How does a small protein grip a helical surface where greasy methionine and isoleucine side chains lie among lysines, an arginine and several acids? It has to cover the hydrocarbon while leaving the charges with partners or with water. That is the problem posed by this site on a C-type cytochrome from a Carboxylicivirga bacterium, and our binder is a nanobody.

The target: MLMLSIVLMSFTQEKKPWDIPAKYKAMTNPQSADDADMIKIGKMNYSRHCKSCHGNIGQGNGPKARSIDADLGDFTTAEFQAQKDGVIYYQSFIGRDEMPNFEKKIPDDEDRWAIVTYMRTLKK

The starting nanobody: QVQLQESGGGLVQPGGSLRLSCAASGDISRFDNMGWYRQSPGKQRELVATIFSDGDTAHVYSVKGRFTISRENAKNAWYLQMNSLKPEDTGVYYCHALDYSYGDSWGQGTQVTVSS

A model of the two together, with the target as the first chain:
Amino acid sequence: MLMLSIVLMSFTQEKKPWDIPAKYKAMTNPQSADDADMIKIGKMNYSRHCKSCHGNIGQGNGPKARSIDADLGDFTTAEFQAQKDGVIYYQSFIGRDEMPNFEKKIPDDEDRWAIVTYMRTLKK
Amino acid sequence: QVQLQESGGGLVQPGGSLRLSCAASGDISRFDNMGWYRQSPGKQRELVATIFSDGDTAHVYSVKGRFTISRENAKNAWYLQMNSLKPEDTGVYYCHALDYSYGDSWGQGTQVTVSS
Repeated sequence: MLMLSIVLMSFTQEKKPWDIPAKYKAMTNPQSADDADMIKIGKMNYSRHCKSCHGNIGQGNGPKARSIDADLGDFTTAEFQAQKDGVIYYQSFIGRDEMPNFEKKIPDDEDRWAIVTYMRTLKK
Repeated sequence: QVQLQESGGGLVQPGGSLRLSCAASGDISRFDNMGWYRQSPGKQRELVATIFSDGDTAHVYSVKGRFTISRENAKNAWYLQMNSLKPEDTGVYYCHALDYSYGDSWGQGTQVTVSS
């Protein structure tokens, strides 16, 4: 089969599962999903801390995306938006290997939850 | 490089009002956000209010309905009108400017004390 090597290289990719502690899975966003001030504060902090990698609307296409050796994801998809609040919180602020911890840069929980509130607005 | 200077802090009784001013040494139209943070005794610095380049504003829960941010581009200044002040509003208030490409600029802070 003349194209078998190309097909084989594309066939086996899987996303690495997140290992998220139970305390974060149980967390819920205390902010209303339609809180206009929290959405605006979230947008400000997203632009300050997240946009350079994740892009203007969270599609993983920011100007620094090529230097990241990880799946940046797409916040606009139904798959991303189906995740629980505490899962998104952990992924965004605690992170792992390739996604850095943001607790020192964003020390206020109201700001962190405002980013999550804003990210919920990015769904298609 | 842009320098920020706060004024208008002081001692006030509960229920009173203060108006904070921030004067910038340069053109503020280049900033994406201008705002106010505060640091209460024993706590981390926290956002109070911000104004976007298009004039849109946002206030945190603890001050919503009592504080109003505003700006004057011609004077390179922005303001925080603080009404119905409470003892928990006591802290050092910092003006803040944000350019998403170049980062944050901070003032040196002005003390606000709400006490009987």

Every structure and outcome here comes from computer prediction, and no binding has been measured. Numbering runs sequentially along each chain, without an antibody scheme. Each mutant carries one nanobody edit and is compared with the running best, initially the starting design.

## Leu98→Val

We begin in CDR3, where Leu98→Val is inferior by the score. Leucine rests against the target's Arg48, which the shorter valine hardly reaches. The binder's Tyr37 also loses its hydrogen bond to that arginine, and its Tyr100 leaves the target's Ser47. Leucine's length probably helps hold this cluster together.

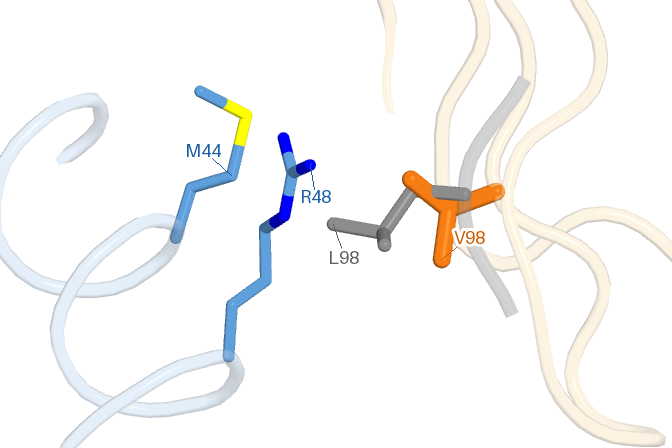
Leu98→Val beside the target's Met44 and Arg48, with the old side chain gray, the new one orange and target residues blue. Throughout, dashed lines are the polar contacts of just the one model drawn; some don't hold up in repeat predictions, and the text doesn't count them.

## Thr50→Tyr

Thr50→Tyr, in CDR2, is far inferior by the score. Threonine lies against the target's Met44, and with tyrosine the model cannot place the binder reliably. The ring may simply be too big for the space.

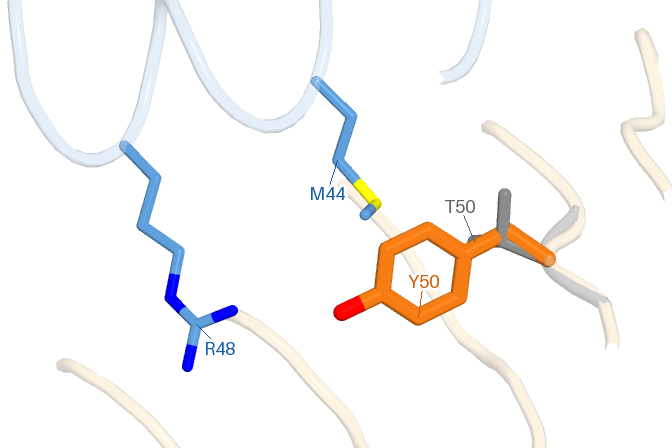
Thr50→Tyr, laid onto the earlier pose, with the target's Met44 and Arg48.

## Asp104→Glu

Back in CDR3, Asp104→Glu is superior by the score and becomes the running best. Both acids form a salt bridge with the target's Arg48, but glutamate also lies against it, and the binder's Tyr61 gains side-on contact with the target's Glu110. The extra methylene plausibly lets the charges meet more comfortably.

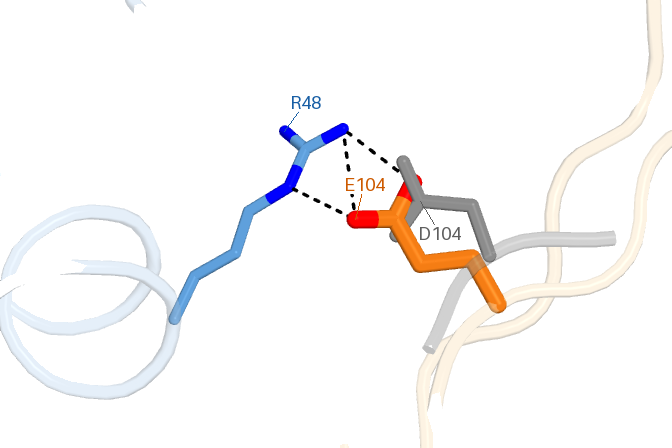
Asp104→Glu with the target's Arg48.

## Thr57→Gln

With Glu104 carried forward, Thr57→Gln in CDR2 scores about the same and is not kept. The hydrogen bond to the target's Lys40 uses the backbone, so it survives the swap. The binder's neighbouring Asp56 loses its salt bridge to that lysine, at no evident cost.

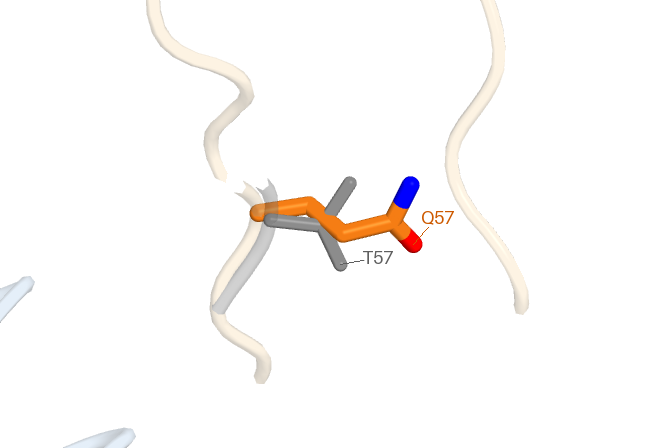
Thr57→Gln, with no target residue close enough to draw.

## Asn33→Lys

In CDR1, Asn33→Lys proves much inferior by the score. Asparagine touches the target's Met44, whereas lysine leaves no dependable binding arrangement. A long, charged side chain is probably hard to accommodate beside that methionine.

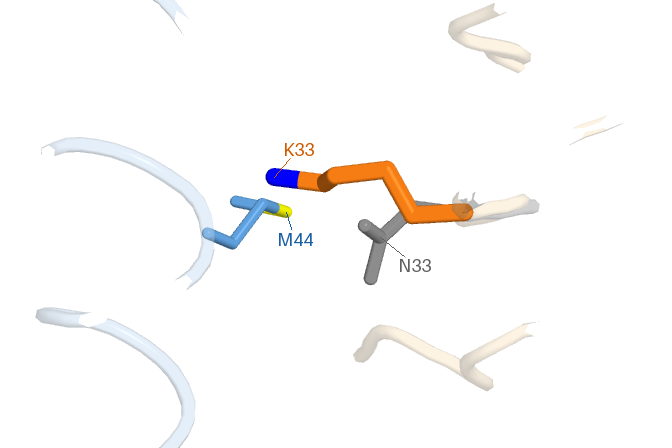
Asn33→Lys, laid onto the earlier pose, with the target's Met44.

## Phe52→Trp

Phe52→Trp, in CDR2, is inferior by a wide margin. Both rings cover the target's Lys40 and Met44. The binder's His59 gains a backbone hydrogen bond to the target's Asp37, while its Leu47 loses contact with the target's Met44. The larger ring may disturb the fit, but these modest changes hardly explain such a drop.

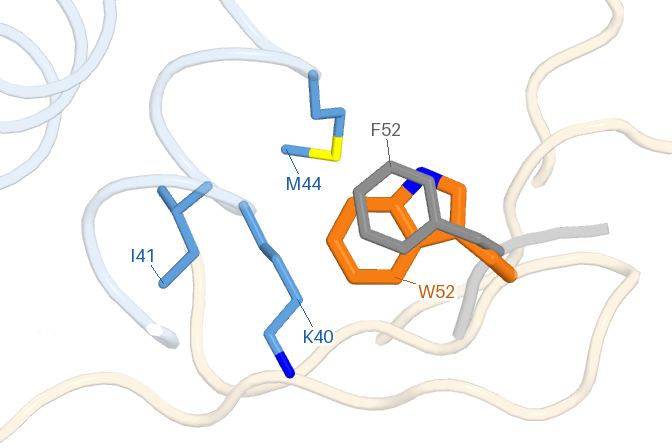
Phe52→Trp with the target's Lys40, Ile41 and Met44.

## Glu104→Tyr

By the score, Glu104→Tyr is far inferior. Glutamate pairs with the target's Arg48, and without it this mutant has no trustworthy placement. Aromatic rings can stack on arginine, but here a neutral ring seems a poor substitute for the charge.

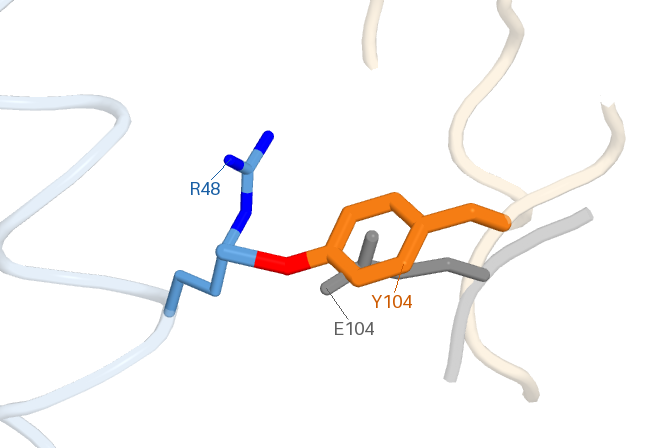
Glu104→Tyr with the target's Arg48.

## Phe52→Ile

Phe52→Ile also comes out heavily inferior. Where phenylalanine spans the target's Lys40 and Met44, isoleucine leaves the model unsure how the proteins meet. Taken with tryptophan, this suggests that hydrophobicity is not enough: the position wants a flat ring of a particular size.

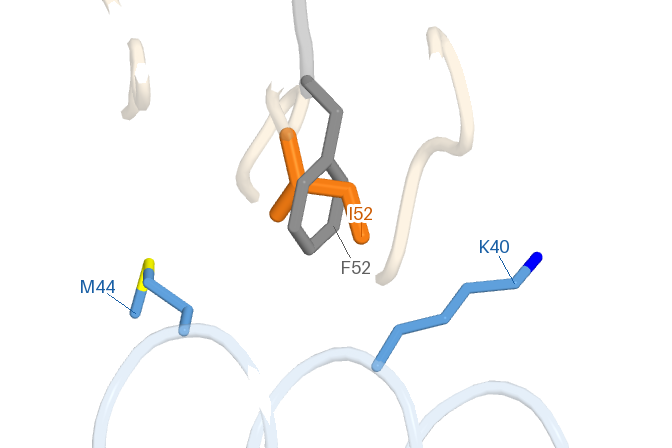
Phe52→Ile, laid onto the earlier pose, with the target's Lys40 and Met44.

## Asp56→Gln

Asp56→Gln, in CDR2, leaves the score essentially level, so aspartate stays. Glutamine still leans on the target's Lys40 but cannot form the salt bridge, and the binder's His59 picks up a backbone hydrogen bond to the target's Asp37. Either that compensates or, as the Gln57 mutant suggests, this bridge is worth little.

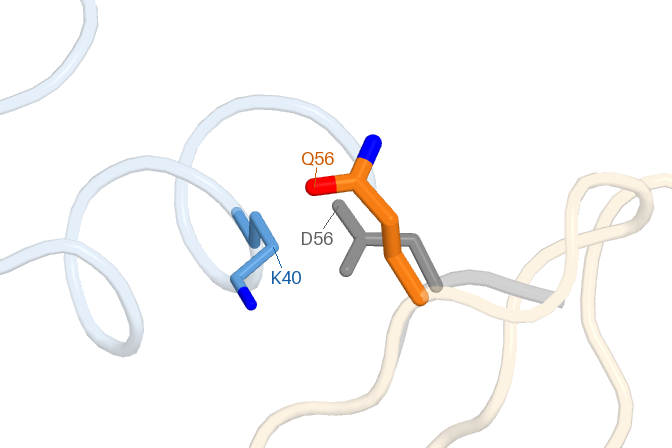
Asp56→Gln with the target's Lys40.

## Ala58→Tyr

Further along CDR2, Ala58→Tyr is greatly inferior by the score. Alanine nestles among the target's Asp37, Lys40 and Ile41. Tyrosine touches the same residues, but the binder shifts. Its Asp32 gains a salt bridge to the target's Lys51, while its Asn33 and Gln44 leave the target's Met44 and Pro107, respectively. The ring appears to lever the binder out of position.

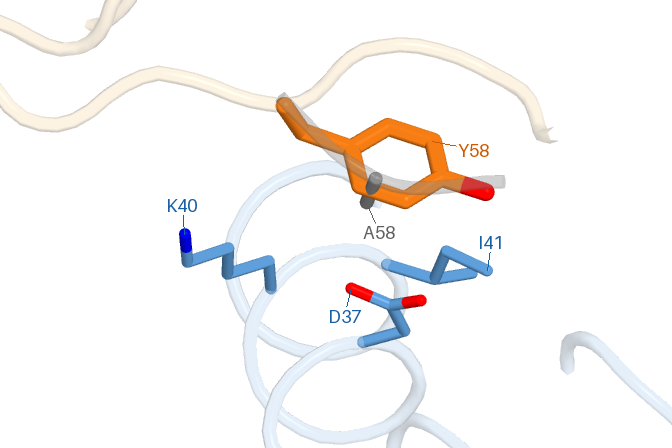
Ala58→Tyr with the target's Asp37, Lys40 and Ile41.

## His59→Lys

Next door, His59→Lys is far inferior as well. Both side chains only graze the target's Asp37, Met38 and Ile41, so the contacts do not explain the result.

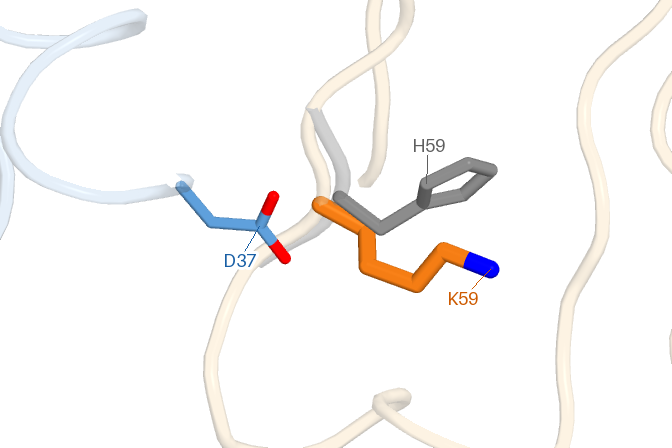
His59→Lys with the target's Asp37.

## Tyr100→Phe

The score is about unchanged by Tyr100→Phe in CDR3, and we retain tyrosine. Either ring sits against the target's Ser47, so the hydroxyl seems to add little.

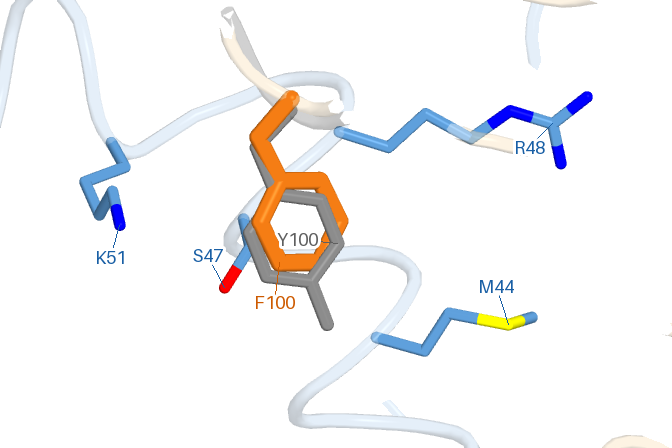
Tyr100→Phe with the target's Met44, Ser47, Arg48 and Lys51.

## Glu104→Trp

Glu104→Trp gives a mutant that is much inferior by the score. The salt bridge to the target's Arg48 is no longer possible, and no convincing complex emerges. Both acids support the interface and neither aromatic does, pointing to a need for negative charge, limited bulk, or both.

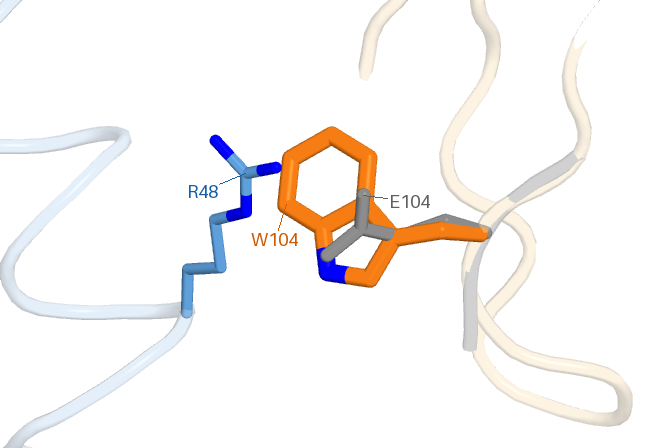
Glu104→Trp, laid onto the earlier pose, with the target's Arg48.

## Ala58→Asp

With Ala58→Asp, the design is far inferior by the score, and its position on the target is uncertain. Aspartate might pair with the target's Lys40, but it would also bring extra volume and a negative charge up against the target's Ile41 and Asp37, where alanine offers only a methyl group.

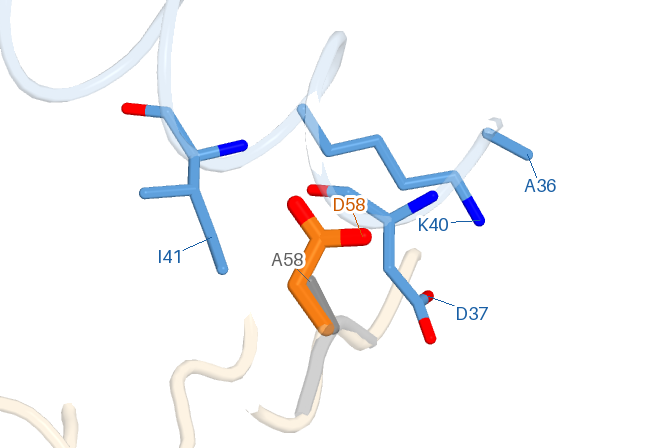
Ala58→Asp, laid onto the earlier pose, with the target's Ala36, Asp37, Lys40 and Ile41.

## Ala58→Ile

Ala58→Ile is likewise inferior by a large margin. Alanine's contacts with the target's Asp37, Lys40 and Ile41 give way to an unreliable model of the complex. Aromatic, acidic and aliphatic replacements all fare badly, so size is the likely common cause.

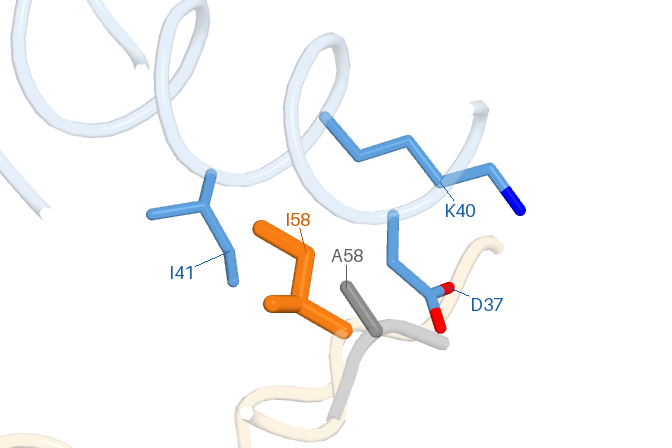
Ala58→Ile, laid onto the earlier pose, with the target's Asp37, Lys40 and Ile41.

## Asn33→Gly

Asn33→Gly is superior by the score and joins Glu104 in the running best. Glycine gives up most of asparagine's contact with the target's Met44, and the interface rearranges. The binder's Asp32 now forms a salt bridge with the target's Lys51, its Phe52 reaches the target's Lys43, and its His59 makes the backbone hydrogen bond to the target's Asp37.

In exchange, the binder's Asp56 and Thr57 lose their polar links to the target's Lys40, and its Tyr100 leaves the target's Ser47. Removing a side chain may let the binder settle more closely, which would also fit the poor result with lysine.

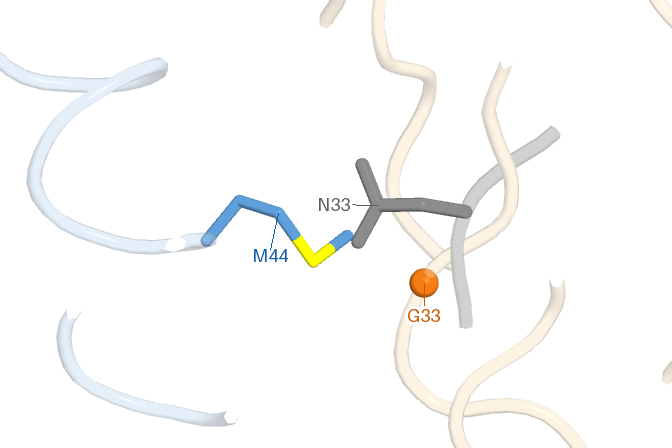
Asn33→Gly with the target's Met44.

## Tyr102→Ile

In CDR3, Tyr102→Ile is inferior by the score. Tyrosine reaches across the target's Lys51, Ser52 and Pro63, while isoleucine holds no consistent contact. The binder's Asp56 regains its salt bridge to the target's Lys40, and its Glu104 lies against the target's Arg48 again, but these apparently cannot replace the ring's broad surface.

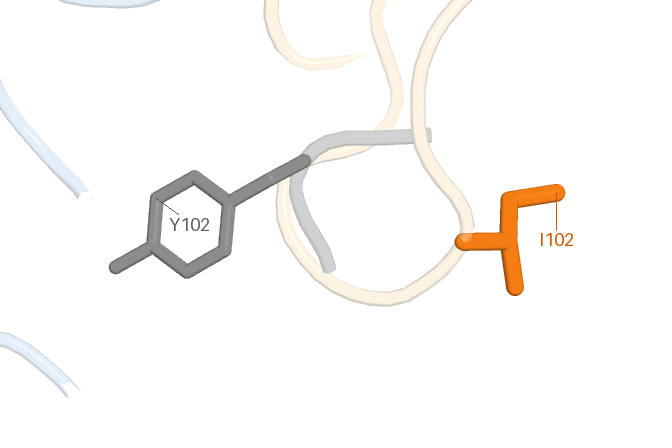
Tyr102→Ile, with the old binder laid onto the new pose and no target residue close enough to draw.

## The resulting design

The best design overall carries Asp104→Glu and Asn33→Gly. It is far superior to the start by the score, although confidence in its predicted interface is only moderate.

Its sequence: QVQLQESGGGLVQPGGSLRLSCAASGDISRFDGMGWYRQSPGKQRELVATIFSDGDTAHVYSVKGRFTISRENAKNAWYLQMNSLKPEDTGVYYCHALDYSYGESWGQGTQVTVSS

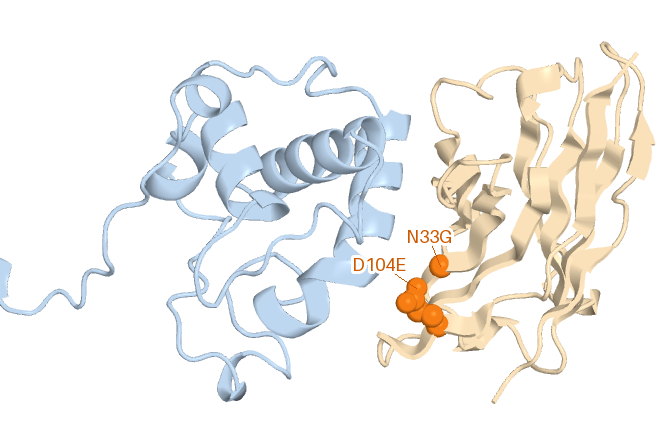
The final complex, with the target pale blue, the binder pale orange and the changes from the start shown as orange spheres.

So what does this target want? Around its Arg48, the predictions favor an acid at binder position 104, preferably glutamate, and leucine's reach at 98. Over its Lys40, Lys43 and Met44, they favor phenylalanine at binder position 52, with small neighbours: glycine at 33, threonine at 50 and alanine at 58. They also favor the binder's Tyr102 against the target's Lys51, Ser52 and Pro63, and histidine over lysine at binder position 59.

The binder's framework contributes too, though it goes untested: its Tyr37, Leu47, Tyr61 and Lys64 meet the target's Arg48, Ile41, Asp35 and Asp37, respectively. Binder positions 56, 57 and 100 tolerate the substitutions tried. What the predictions tell us to avoid is added bulk at binder positions 33, 50 and 58, a differently shaped side chain at 52, shorter ones at 98 and 102, and an aromatic ring in place of the acid at 104.